Engineer: The starting design is a 68-residue minibinder against a bacterial thiamine pyrophosphate enzyme N-terminal TPP-binding domain-containing protein.

Target: MKAAEAIIQCLQEEKVKIVFGYPGVPVGPLYEALRKSGIEHILVRHEQASGHSASGYARATRSIGVCIATSGPGAINLITGIATAYADSIPMIAITGQVRTDLIGKDVFQEADIIGATDSFTKHSYLVKDAKDIPRIMKEAFYIAKTGRPGPALVDIPLDIQNTEIEFEYPSE

Starting design: MKDFEEMTEKEQENYIFYRMFGIDYENDEDVTEEDYEAMEEIKSDFDSDEEFVKFWGAIIKKADKENQ

In silico complex, binder last:
């Protein structure tokens, strides 16, 4: 299956029912997979609302919040919601699109170092460099977000990684 | 005991944001401009305040039933 489909299946395995987000080209494969999944997607009108709504959902429901943003300015617009979730000990998964792996660090259009930008207010931030790591990374992100002092975890996924075919197996609990 | 359905729409809105963020903007003196901006951004996802309170009210009610 495509890695984008694998990411969405990880959300299903974690029993995620709702995701907040704003689409963009660098998250197109993720959004196509999300539309097929039966997970409810709340289309926000302002990308900052995505992080705040995911955080508020987690607090109000005593569950985990999930938000999606595109690369660059879109990912940066999640920062206030992530920082708030970190301060308030709210479990949240932030999924961001990223430029292709061969373009990272070359100052290209819509590239942002979201890992560096969120390092101080996530429990952990991941850059996915190999699509085969997705089941492990997603399992770890959910575990880290929910355990100990709860807080946000971020998973940054390059566009070429999202389109890579993998064999999917989700780690058992 | 305050039933959500017995609240006014404004009270429902305040209750929802209290559940989401721990903010009681009717009584809390420390509500910041950033807090108000975040609240307005979230409400803007809905065509009306009525749709906002209906959606989030249902989310909270379902969660309370499932967690209790």

How does it sit?

Analyst: All structures and outcomes here are computed, with no experiment behind them. The binder's first helix sets Met20 and Phe21 against target Gly56. Its second covers target His52 and the loop around Arg45. Its third lays Phe55 on target Ile42, and Trp56 on target Phe20 and Tyr57.

Engineer: Binder Ser44, in helix 2, hydrogen-bonds through its backbone to target Arg45. Is the Ser44Thr mutant expected to bind less well than the start?

Analyst: No, comparable binding is expected, so the start remains the current lead. Threonine keeps the bond, which presumably depends little on the side chain.

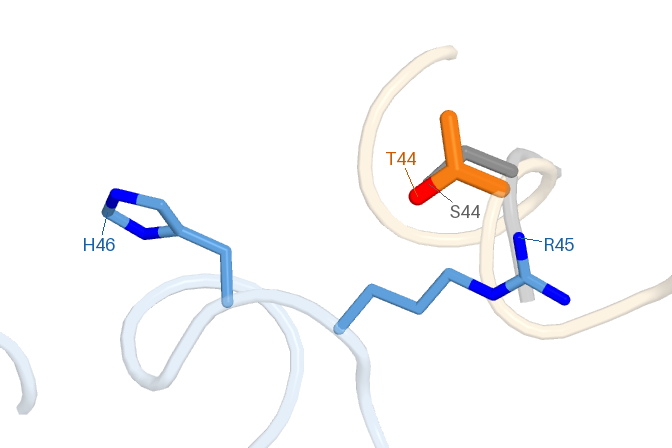
Ser44Thr beside target Arg45 and His46, with the old side chain gray, the new one orange and target residues blue. Each close-up shows one of several predicted models, with close polar atoms joined by dashes; only those that persist from model to model count as bonds in the text.

Engineer: Binder Ile42, in helix 2, rests against target His52. How does Ile42Ser stack up?

Analyst: Roughly level in predicted binding, and it isn't kept. Serine only grazes target Ser53. Binder Phe21 loses target His52, and binder Asn67 its bond to target Thr61, but binder Glu41 now meets His52, perhaps compensating.

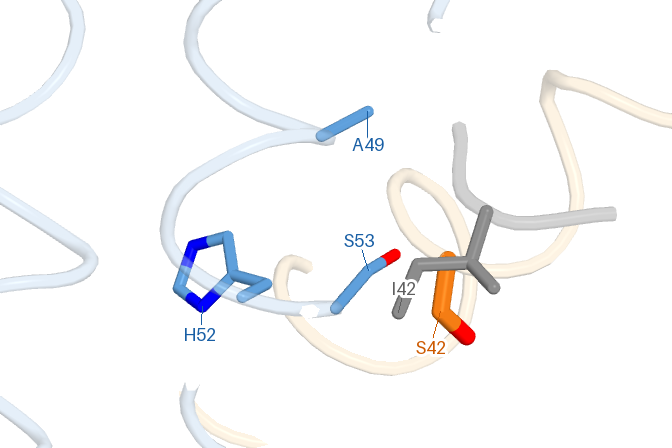
Ile42Ser with target Ala49, His52 and Ser53.

Engineer: Binder Met20 covers target Gly56 and makes a backbone hydrogen bond to target Arg59. Does Met20Tyr loosen the predicted hold?

Analyst: Yes, the predicted hold is far weaker. The mutant can't be placed reliably, so contacts offer no explanation. Possibly the ring is too bulky here.

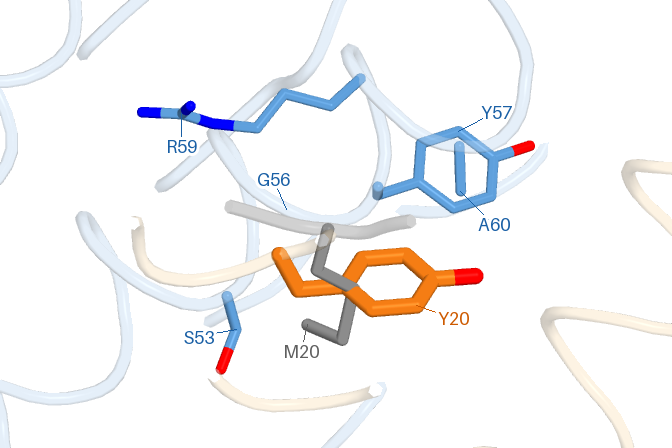
Met20Tyr with target Gly56, Tyr57 and Arg59.

Engineer: Binder Ile59, in helix 3, leans on target Tyr57. Is Ile59Arg predicted to bind less well than the current lead?

Analyst: No, better binding is predicted, and this becomes the current lead. Arginine forms a salt bridge with target Glu40, and binder Glu66 gains another with target Lys17. Pairing charges seems worth more here than the hydrophobic contact.

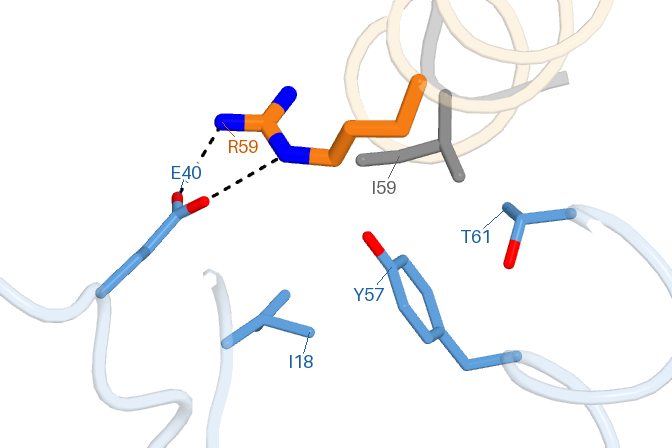
Ile59Arg with target Glu40 and Tyr57.

Engineer: How does Ile42Leu, at the binder position touching target His52, compare with the current lead?

Analyst: Behind it in predicted binding. Leucine settles on target Ser53 instead. Despite added contacts elsewhere, binder Phe21 loses target Gly56 and binder Phe55 loses target Ile18. Since serine is tolerated, leucine's shape may be disturbing its neighbors.

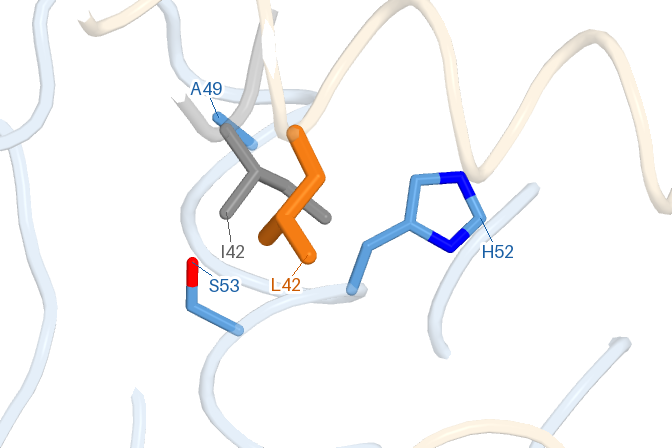
Ile42Leu with target His52 and Ser53.

Engineer: Binder Ala63, in helix 3, sits against target Thr61. Does Ala63Thr reduce the modelled hold?

Analyst: Yes, the modelled hold is reduced. Threonine still touches Thr61, but binder Glu66 loses its salt bridge and binder Asn67 its hydrogen bond. The larger, branched side chain may nudge the helix end away.

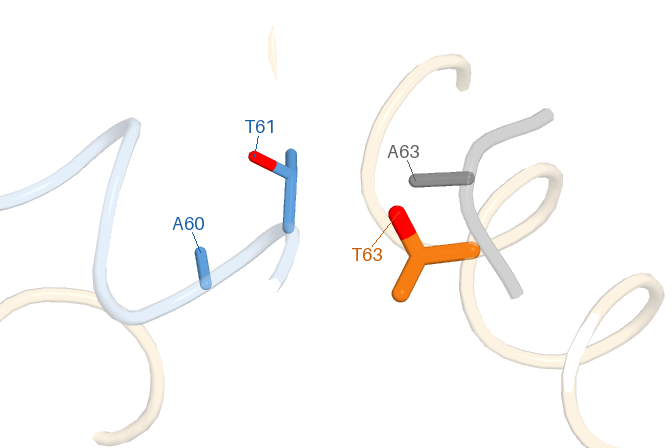
Ala63Thr with target Ala60 and Thr61.

Engineer: Is Met20Leu, replacing the methionine over target Gly56, expected to bind less well?

Analyst: Yes, it is expected to bind less well. Leucine keeps both of methionine's contacts, and binder Trp56 gains target Ser53, but Phe21 comes off target Gly56 and Phe55 off target Ile18. An unbranched, flexible chain probably fits better.

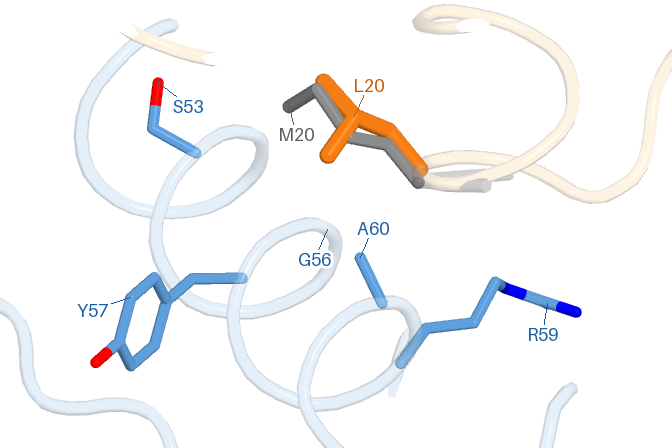
Met20Leu with target Ser53, Gly56 and Arg59.

Engineer: Binder Ala38, in helix 2, touches target His52. Where does Ala38Ile stand?

Analyst: Ahead in predicted binding, so it joins Ile59Arg in the current lead. Isoleucine meets the same histidine and likely covers more of its ring.

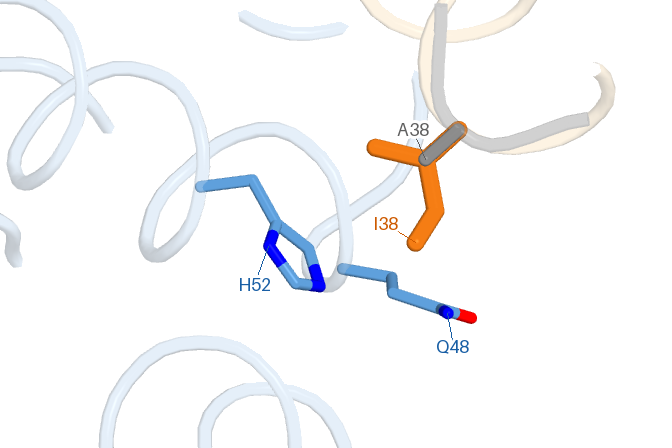
Ala38Ile with target Gln48 and His52.

Engineer: Binder Arg59 pairs with target Glu40. Does reverting it, Arg59Ile, weaken the computed hold?

Analyst: Yes, the computed hold weakens, so arginine stays. Isoleucine trades the salt bridge for target Tyr57, while binder Arg19 and Ile60 stop packing against target Ala60. That supports the value of the charge pair.

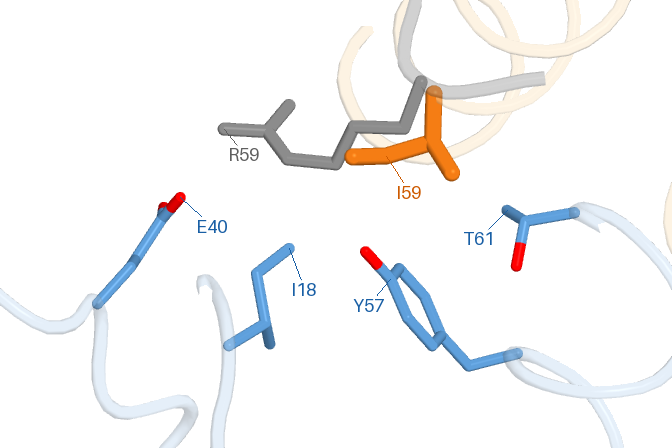
Arg59Ile with target Glu40 and Tyr57.

Engineer: Binder Met20 still contacts target Gly56 and Arg59. With binder Ile38 present, is Met20Leu predicted to bind less well than the current lead?

Analyst: Yes, predicted binding is again weaker. Leucine keeps Gly56 but loses the backbone bond. Binder Glu41 gains target Gln48, while Glu66's salt bridge and Arg19's packing on target Ala60 disappear. The details differ, but leucine again seems the poorer fit.

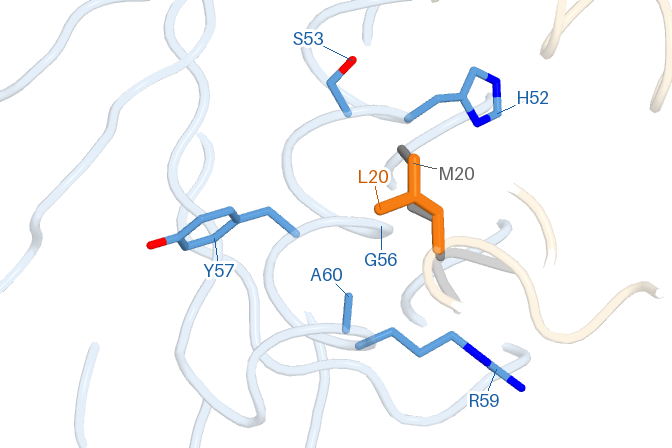
Met20Leu with target His52, Gly56 and Arg59.

Engineer: Binder Asp47, in a loop, forms a salt bridge with target Arg45. How does Asp47Arg stack up?

Analyst: Roughly level in predicted binding, leaving the current lead unchanged. Arginine finds no lasting partner, so that bridge apparently contributes little.

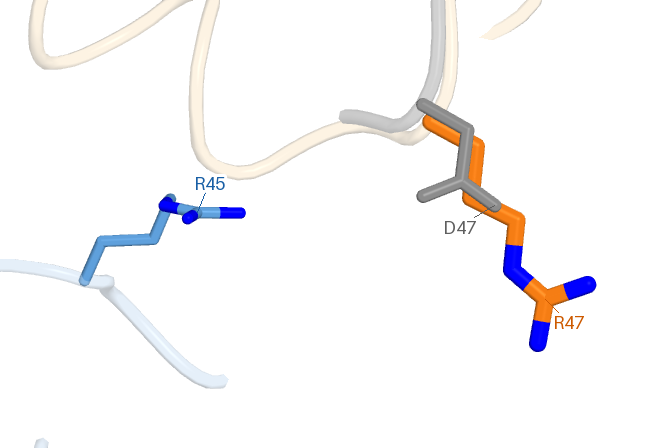
Asp47Arg with target Arg45.

Engineer: Binder Glu41, in helix 2, lies against target His46. Does Glu41Met loosen the predicted hold?

Analyst: No, the predicted hold becomes firmer, and the mutation is carried forward. Methionine keeps His46 and adds target Gln48. This spot appears to reward nonpolar packing over charge.

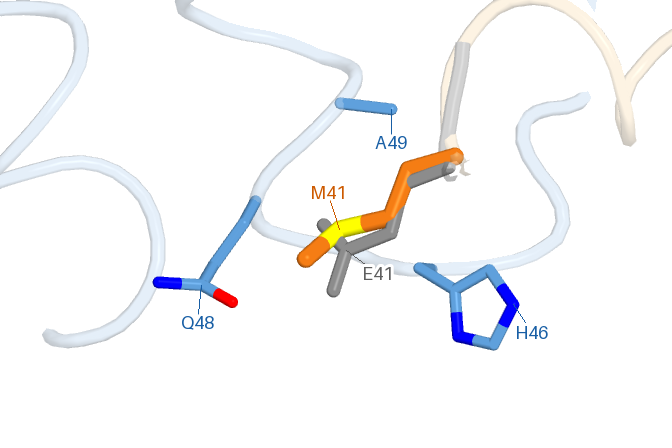
Glu41Met with target His46, Gln48 and Ala49.

Engineer: Binder Ile38 rests on target His52. Is Ile38Tyr expected to bind less well?

Analyst: Yes, it is expected to bind more weakly. Tyrosine both touches and hydrogen-bonds to His52, and binder Met41 gains target Ala49 and His52, though binder Asn67 loses target Arg62. These contacts don't readily explain the drop; tyrosine may exceed the useful size.

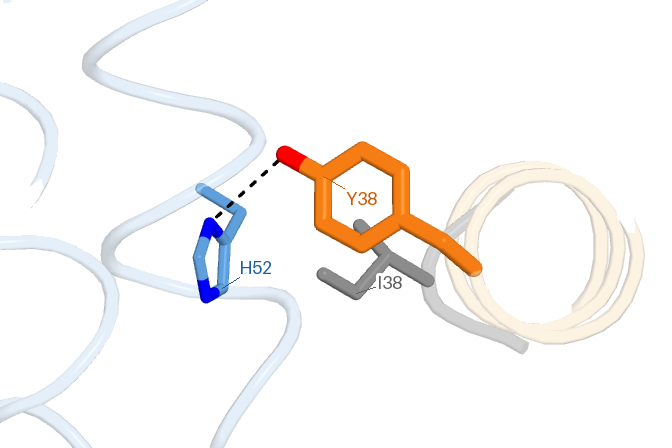
Ile38Tyr with target His52.

Engineer: Binder Phe21 spans target His52 and Gly56. How does Phe21Ile compare with the current lead?

Analyst: Far behind in predicted binding. Isoleucine makes a backbone hydrogen bond to target Arg59 but loses both packing contacts. It probably lacks the ring's reach and flat face.

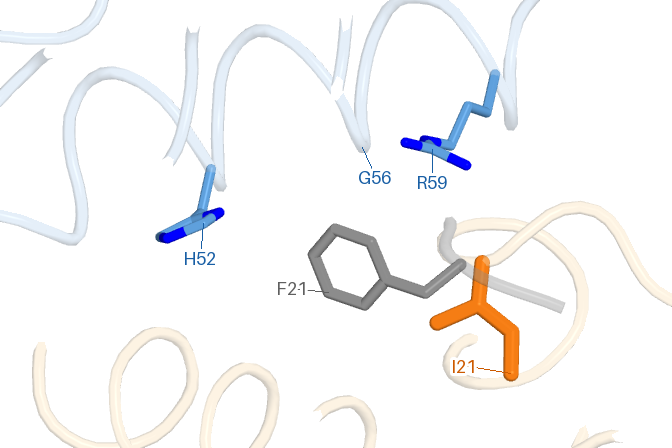
Phe21Ile with target His52, Gly56 and Arg59.

Engineer: Binder Gly22, in the loop after helix 1, just brushes target Arg59. Does Gly22Tyr reduce the modelled hold?

Analyst: Yes, the modelled hold is reduced, even though tyrosine lies against that arginine. The contacts don't explain it; the loop may need glycine's backbone freedom.

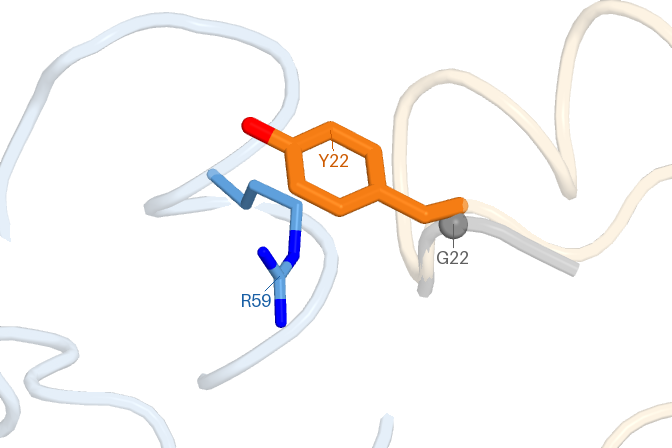
Gly22Tyr with target Arg59.

Engineer: Which design comes out best?

Analyst: Ala38Ile/Glu41Met/Ile59Arg, which has a confidently modelled interface and is predicted to bind far better than the start.

Final design: MKDFEEMTEKEQENYIFYRMFGIDYENDEDVTEEDYEIMEMIKSDFDSDEEFVKFWGARIKKADKENQ

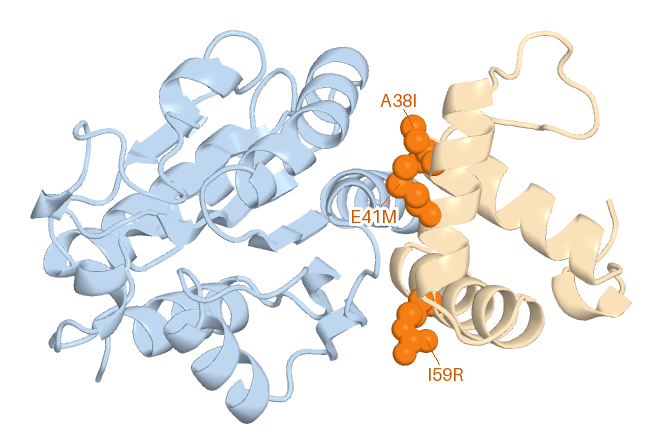
The final complex, with the target pale blue, the binder pale orange and the side chains from Ala38Ile/Glu41Met/Ile59Arg as orange spheres.

Engineer: What does this target want from a binder?

Analyst: The predictions favor well-fitted nonpolar cover over target His52 and Gly56, with flexible methionine at binder position 20, an aromatic ring at 21 and a medium aliphatic side chain at 38. They also favor methionine at 41, against target His46 and Gln48, and arginine at 59, opposite target Glu40. Binder Phe55 and Trp56 supply further packing, though no mutant tests them.

They disfavor tyrosine at binder positions 20, 22 and 38, leucine at 20 and 42, isoleucine at 21, and threonine in place of the small Ala63. Positions 44 and 47 tolerate the changes tried. An added contact alone is no assurance of better predicted binding, especially when others are lost elsewhere.